Binder design against an SCP-2 sterol transfer family protein

A leucine on a short helix sits in the middle of the site on this target, an SCP-2 sterol transfer family protein from Jatrophihabitans endophyticus. A nonpolar stretch of a second helix lies beside it, and arginines and a lysine line the edges. All structures and binding outcomes described here come from computation, not measurement.

Target sequence: MATVEECEDALHRLATRLSDNGEAAPRQARVRRTLSCTVRDLGVVFTGLLDDGKLTGIARASDPQAQVRLELGSDDLLELVDGSLRIGPALATGRVKVGAGVRDLLLLRSLL

Starting design, an 82-residue minibinder: DDFIENAIYLRAYFESMISNFSEYSEEDFDLAMDLGADFEEIVEKRLEKKFKDKEAAEAYKAFKEAFEEFKRRYERYKKEAA

That leucine is the target's L91. The binder meets it with N6 and L10 from helix 1 and F39 from helix 2, while acidic side chains reach for the target's basic rim. Each step mutates the running best, at first the starting design, and every mutation is in the binder.

The first step combines E23→W and D38→W. The backbone of loop residue E23 hydrogen-bonds to the target's R103, and D38, on helix 2, forms a salt bridge with target R86 and lies against G88 and P89. Set against the running best, the variant is predicted to bind far more weakly, and it is dropped. It has no reliable docked position. A tryptophan may be too large beside G88 and P89, though either mutation could be responsible.

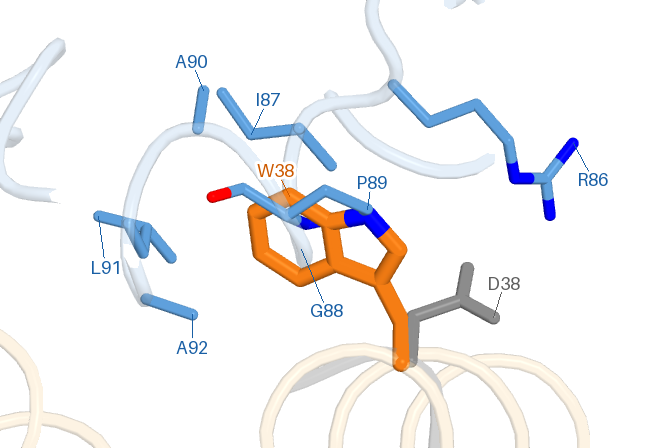
D38→W, overlaid on the earlier design's pose near target R86, G88 and P89, with the old side chain gray, the new one orange and target residues blue. In every panel, a dashed line is a polar contact in that particular model; the description keeps to bonds found in a majority of the models.

Next come D2→F and K49→Q. D2, in the loop before helix 1, pairs with target R40 and touches G94 and K97; K49, on helix 2, makes no lasting contact. As a result of these mutations, predicted affinity increases greatly, and the variant becomes the running best. F2 spreads across the target's R40, E71, G94, V96 and K97, and its backbone hydrogen-bonds to that of G94. Q49 stays off the target, so the likely source of the gain is the ring, which can cover the nonpolar stems of charged side chains.

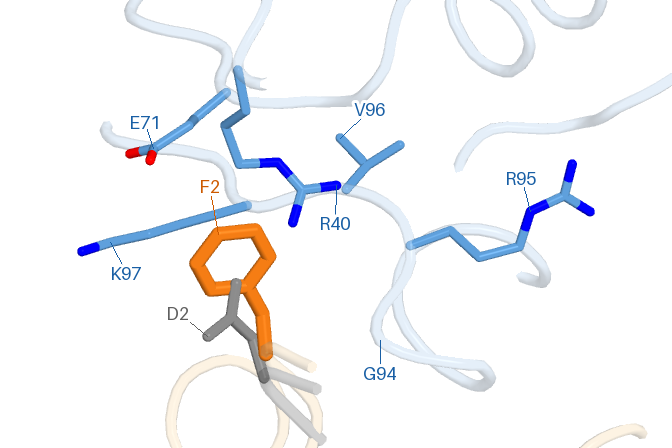
D2→F among target R40, E71, G94, V96 and K97.

I42→V is then paired with A62→G. I42, on helix 2, rests on the target's P89 and A92, while A62 is on helix 3, clear of the interface. As far as modelled binding goes, the pair is beneficial, and both are kept. V42 holds the same contacts with one carbon fewer, and G62 makes none. A smaller side chain may let the helix sit more comfortably, but the contacts offer no clear explanation.

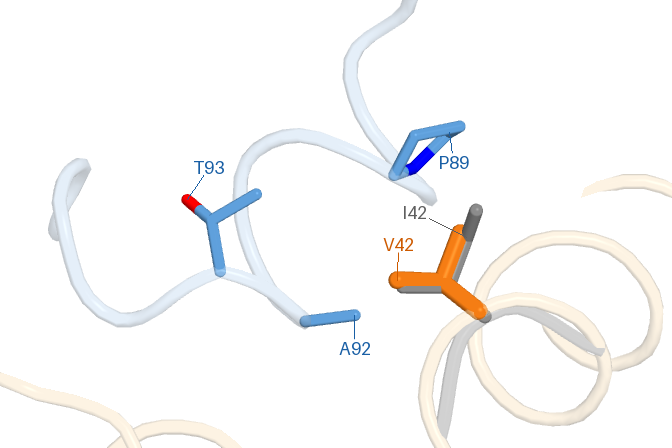
I42→V beside target P89, A92 and T93.

D34→Y and F39→H both alter helix 2, where D34 just grazes target R109 and F39 covers L91 and A92. The computed effect on binding is strongly negative, and the running best stands. The variant finds no dependable placement. Histidine is probably a poor partner for two nonpolar residues, and tyrosine removes a charge near an arginine, but their effects cannot be separated.

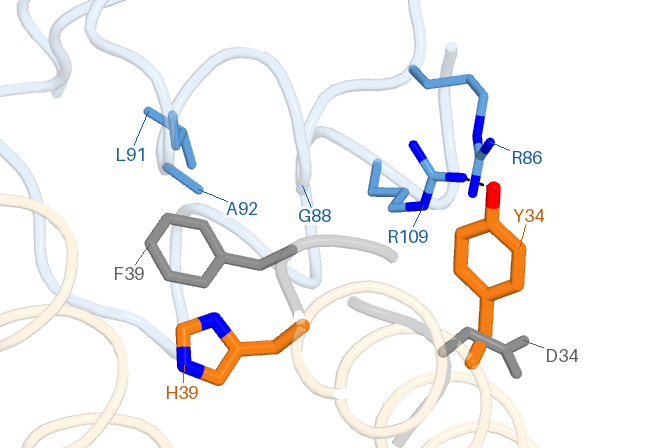
D34→Y and F39→H near target R86, L91, A92 and R109.

The next step makes F3→D and D38→Y. F3, on helix 1, touches target A92, and D38 by now bridges to both R86 and R109 while lying against G88 and P89. The variant's predicted binding is far inferior to that of the running best, so it is discarded. Y38 keeps the G88 and P89 contacts but neither salt bridge. D3 touches G94 and pairs with K97, while the binder's F2 loses R40 and G94. One new salt bridge apparently cannot pay for losses at both spots.

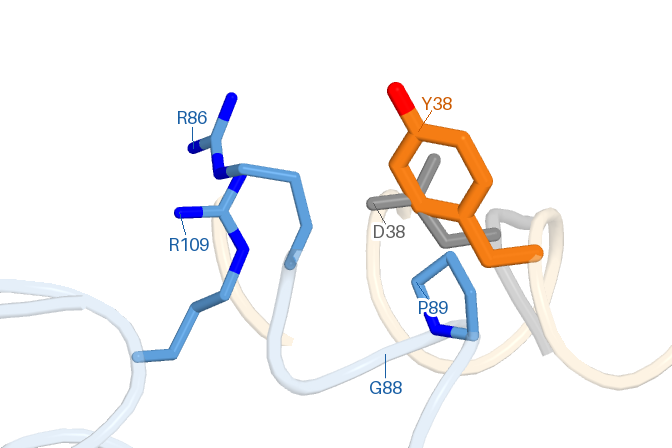
D38→Y with target R86, G88, P89 and R109.

F2→L, N6→M and L35→F arrive together. F2 covers the target's R40, G94, V96 and K97; N6 touches L91 and hydrogen-bonds to the backbone of L91 and V96; L35, on helix 2, meets L105 and R109. Predicted affinity decreases sharply, and none is retained. No trustworthy complex emerges. Methionine cannot reproduce the amide's hydrogen bonds, a plausible cause among three simultaneous changes.

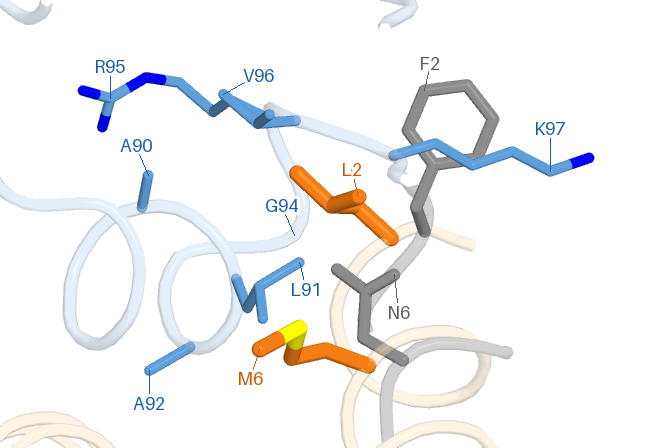
F2→L and N6→M, overlaid on the earlier design's pose near target L91, G94, V96 and K97.

Y13→E, A32→I and V43→S follow. Y13, on helix 1, lies over target V102, L105 and L106, while on helix 2, A32 only brushes L106 and V43 only brushes A92. For predicted binding the set is beneficial, and it gives the new running best. E13 touches G101, V102 and L105 and hydrogen-bonds to the backbone of V102, I32 reaches L105 and L106, and S43 remains marginal. Isoleucine may take over nonpolar surface that the tyrosine vacates, although no mutation is isolated.

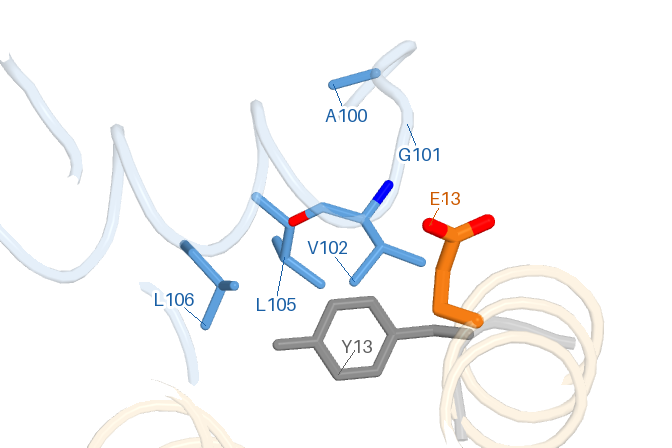
Y13→E beside target G101, V102, L105 and L106.

N6→F and Y9→F both change helix 1. N6 bonds to the target backbone at L91 and V96, and Y9 touches V98 and L105 and bonds to the backbone of A100. The expected effect on binding is strongly negative, and the pair is set aside. The variant cannot be placed with any certainty. Both mutations remove hydrogen-bonding groups, which probably leaves target backbone covered but without partners.

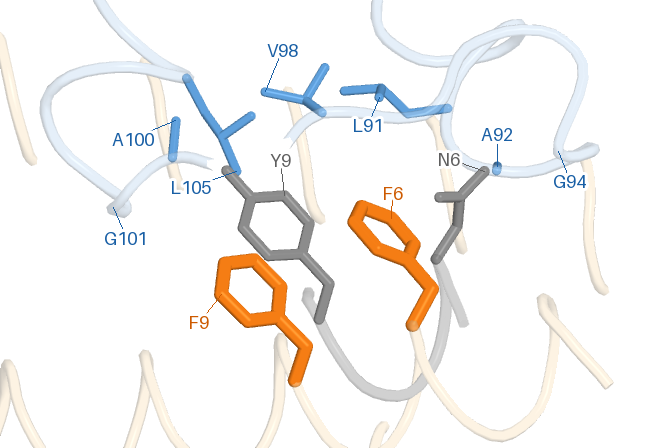
N6→F and Y9→F near target L91, V98, A100 and L105.

In the step with D34→N and V42→F, the outgoing aspartate pairs with target R86 and R109, and the valine sits on P89 and A92. Compared with the running best, modelled binding is far inferior, and the variant is dropped. N34 makes only a glancing contact with R109, F42 touches P89 alone, and the binder's L10 comes away from L91. Lost charge and a ring that props the helix away are both reasonable explanations.

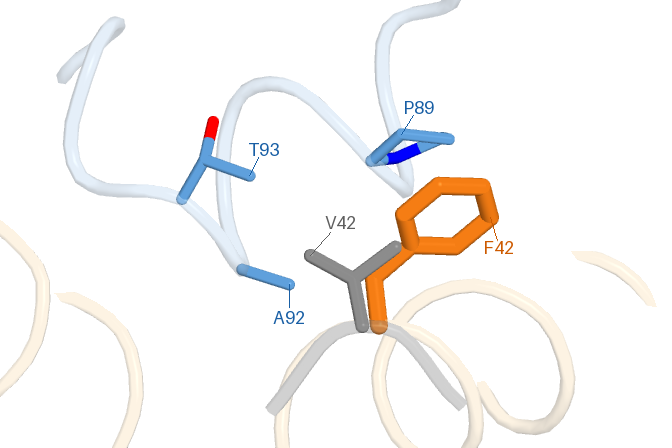
V42→F beside target P89, A92 and T93.

M17→I, S25→Q and L31→F are tried next. M17, on helix 1, touches target V102, loop residue S25 hydrogen-bonds to R27, and L31, on helix 2, contacts Q28, R109 and S110. With these mutations, predicted affinity decreases, so the running best is unchanged. I17 still meets V102, Q25 loses R27, and F31 lies on L105, L106 and R109. The binder's Y24 loses L106 and its I32 loses L105, suggesting that the ring displaces its neighbours.

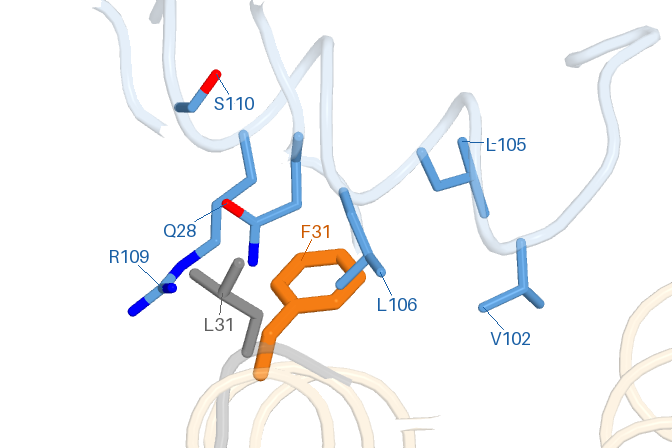
L31→F among target Q28, L105, L106, R109 and S110.

F2→E comes with D28→E. F2 spans the target from R40 and E71 to K97, and D28, on helix 2, hydrogen-bonds to Q28, pairs with R103 and touches L106. In the model the combination is highly detrimental to binding, and it is not kept. E2 retains only the G94 backbone bond and a contact with K97. E28 keeps R103 and L106 but touches Q28 without bonding to it. Losing the ring's broad coverage is probably the larger cost.

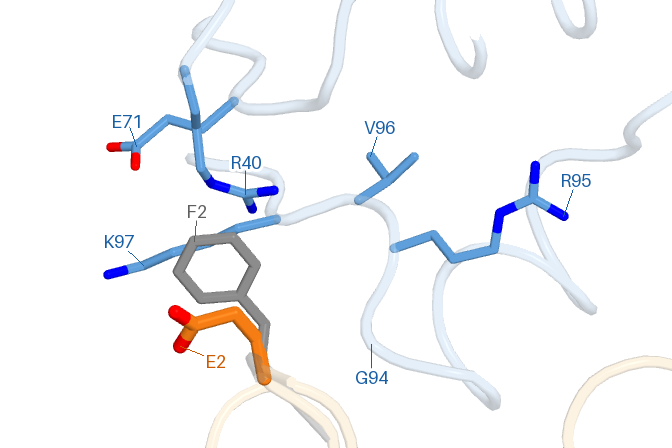
F2→E among target R40, E71, G94, V96 and K97.

L31→I and I32→T change adjacent residues, the first touching target Q28, R109 and S110, the second L105 and L106. Their predicted effect on binding is negative, and neither is carried forward. I31 trades S110 for L106, while T32 hardly reaches even L106. A smaller, more polar side chain seems a poorer cover for the two target leucines.

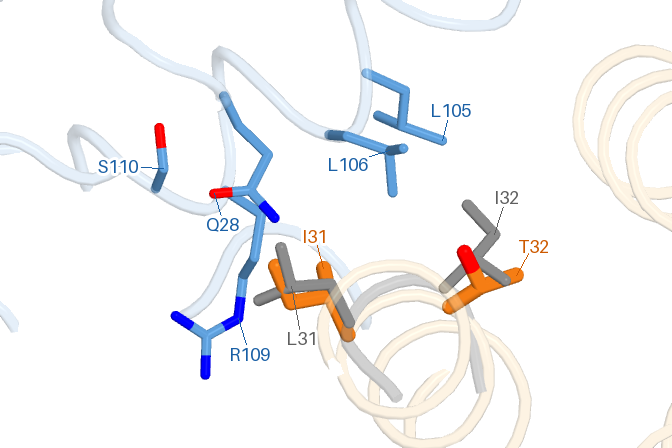
L31→I and I32→T near target Q28, L105, L106, R109 and S110.

The following step makes E13→D, D34→W and F39→N. E13 lies along target G101, V102 and L105, D34 pairs with R86 and R109, and F39 covers L91 and A92. Against the running best, computed binding is far inferior, and the variant is discarded. It settles into no convincing position. It gives up both a charge pairing and nonpolar cover on L91, so it says little about position 13.

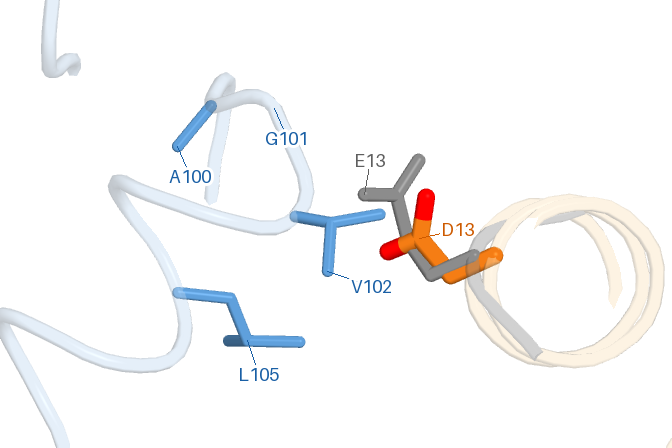
E13→D, overlaid on the earlier design's pose near target A100, G101, V102 and L105.

F2→S and V42→P replace the ring lying across target R40, E71, G94, V96 and K97 and the valine on P89 and A92. As a result, predicted affinity decreases, and the running best stays. S2, like glutamate before it, keeps just K97 and the G94 backbone bond. P42 preserves the valine's contacts, though proline can distort a helix. The shrunken footprint at position 2 is the more visible explanation.

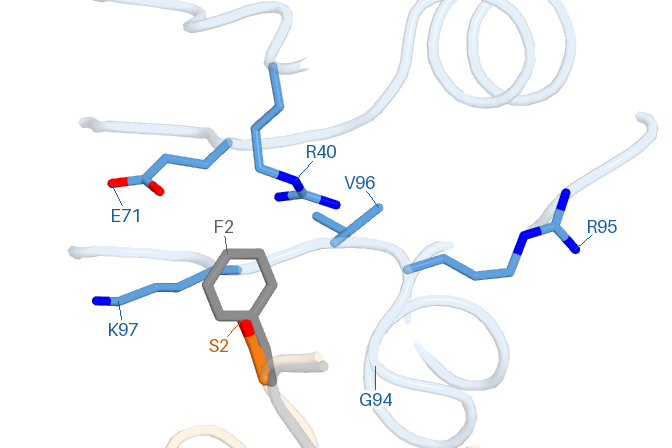
F2→S among target R40, E71, G94, V96 and K97.

E23→Q and V42→T are tested together. E23 bonds through its backbone to target R103, and V42 contacts P89 and A92. As far as predicted binding goes, the pair is about neutral, and it is not adopted. Both new residues repeat the old contacts. This fits a backbone bond that needs no side-chain charge, and a threonine with nearly the shape of valine.

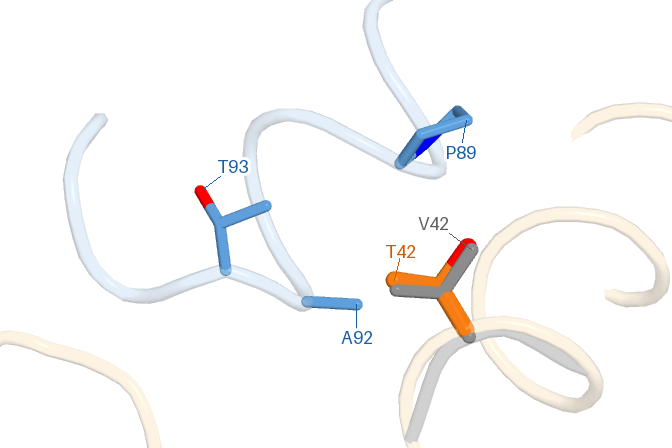
V42→T beside target P89, A92 and T93.

The next mutations are F3→L, N6→G and S25→Y. F3 touches target A92, N6 bonds to the backbone of L91 and V96, and S25 bonds to R27. The modelled effect on binding is strongly negative, and all are dropped. L3 still meets A92 and Y25 leans on R27, but G6 has no hydrogen bonds and scarcely contacts L91. The binder's F2 also loses R40, E71 and K97, which suggests that the asparagine holds this end of helix 1 in place.

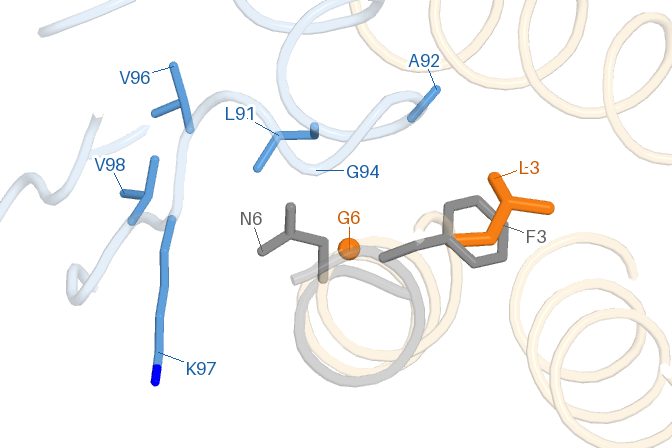
N6→G and F3→L near target L91, A92, V96 and K97.

Y24→E is combined with D34→E. Loop residue Y24 covers target V102, R103 and L106, and D34 pairs with R86 and R109. The variant is predicted to bind less well than the running best and is left behind. E24 gains a salt bridge with R103 but abandons V102 and L106, and E34 pairs with R109 only. The added charge probably does not make up for the uncovered nonpolar surface.

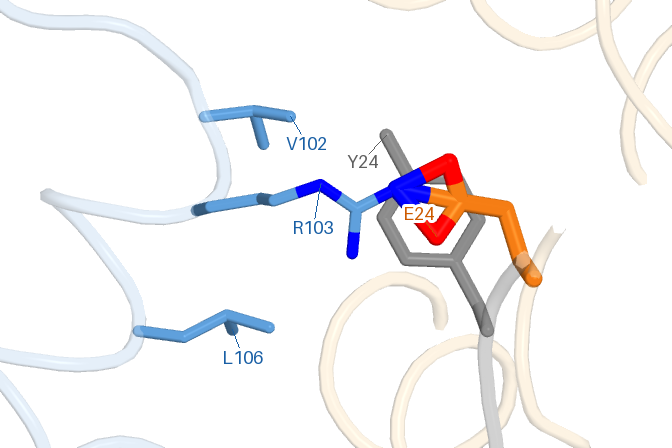
Y24→E beside target V102, R103 and L106.

Y9→M, S25→W and R46→H come next. Y9 touches target V98 and L105 and bonds to the backbone of A100, S25 bonds to R27, and R46, on helix 2, bonds to the backbone of T93. Predicted affinity roughly holds, and the running best remains. M9 contacts L91 and L105, W25 rests on R27, and H46 loses the target, while the binder's K50 picks up a bond to the backbone of A92. The three original hydrogen bonds appear replaceable, which points toward N6 as the costlier loss in the earlier N6→F, Y9→F pair.

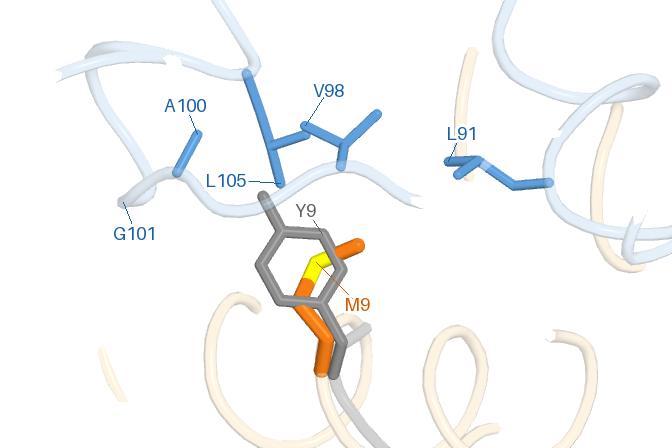
Y9→M among target L91, V98, A100 and L105.

F3→Y, E13→A and D38→E form the next step. F3 touches target A92; E13 contacts G101, V102 and L105 and bonds to the backbone of V102; D38 pairs with R86 and lies against G88 and P89. For computed binding the set is beneficial, and it becomes the running best. Y3 keeps A92, A13 only skims V102 and L105, and E38 keeps G88 and P89 while pairing with R109 instead of R86. The contacts do not account for the gain, though alanine favors helix formation and may spare the cost of holding a charge against nonpolar surface.

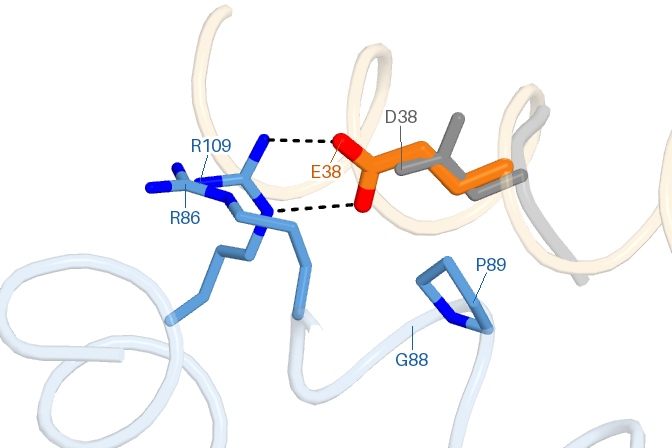
D38→E with target R86, G88, P89 and R109.

This variant is the best overall, with a confidently modelled interface and far better predicted binding than the start. It carries D2→F, F3→Y, Y13→A, A32→I, D38→E, I42→V, V43→S, K49→Q and A62→G.

Final design: DFYIENAIYLRAAFESMISNFSEYSEEDFDLIMDLGAEFEEVSEKRLEQKFKDKEAAEAYKGFKEAFEEFKRRYERYKKEAA

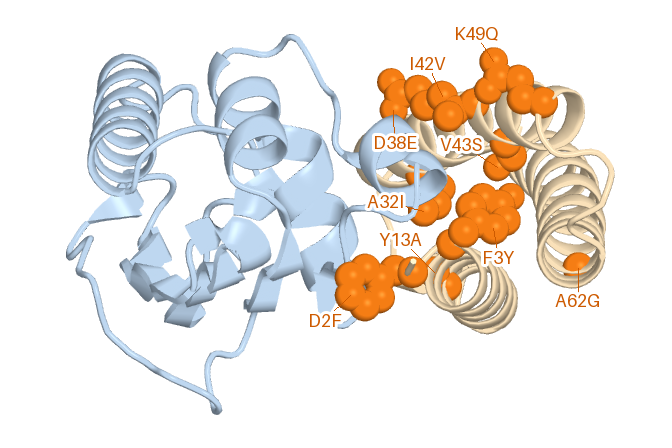
The final complex, with the target pale blue, the binder pale orange and side chains that differ from the start as orange spheres.

The predictions favor a binder that covers the target's nonpolar centre and offers acids to its basic rim, with the caution that every step changes several residues at once. At one end they favor phenylalanine at binder position 2, across target R40, G94, V96 and K97, and asparagine at 6, bonded to the backbone of L91 and V96. Every variant replacing either is predicted to bind worse. In the centre they favor L10 and F39 on target L91, an aromatic residue at 3 beside A92, and a compact valine or threonine at 42 against P89 and A92. Binder Y24, L31, I32 and L35 supply nonpolar cover for target V102, L105 and L106, while D28 pairs with R103, and D34 and E38 with R109.

Positions 9, 13, 23, 25 and 46 look more tolerant. The predictions argue against aromatic rings at 31, 34, 38 or 42, polar replacements for F39, loss of the acid at 34 or 38, and trading the rings at 2 or 24 for a charge.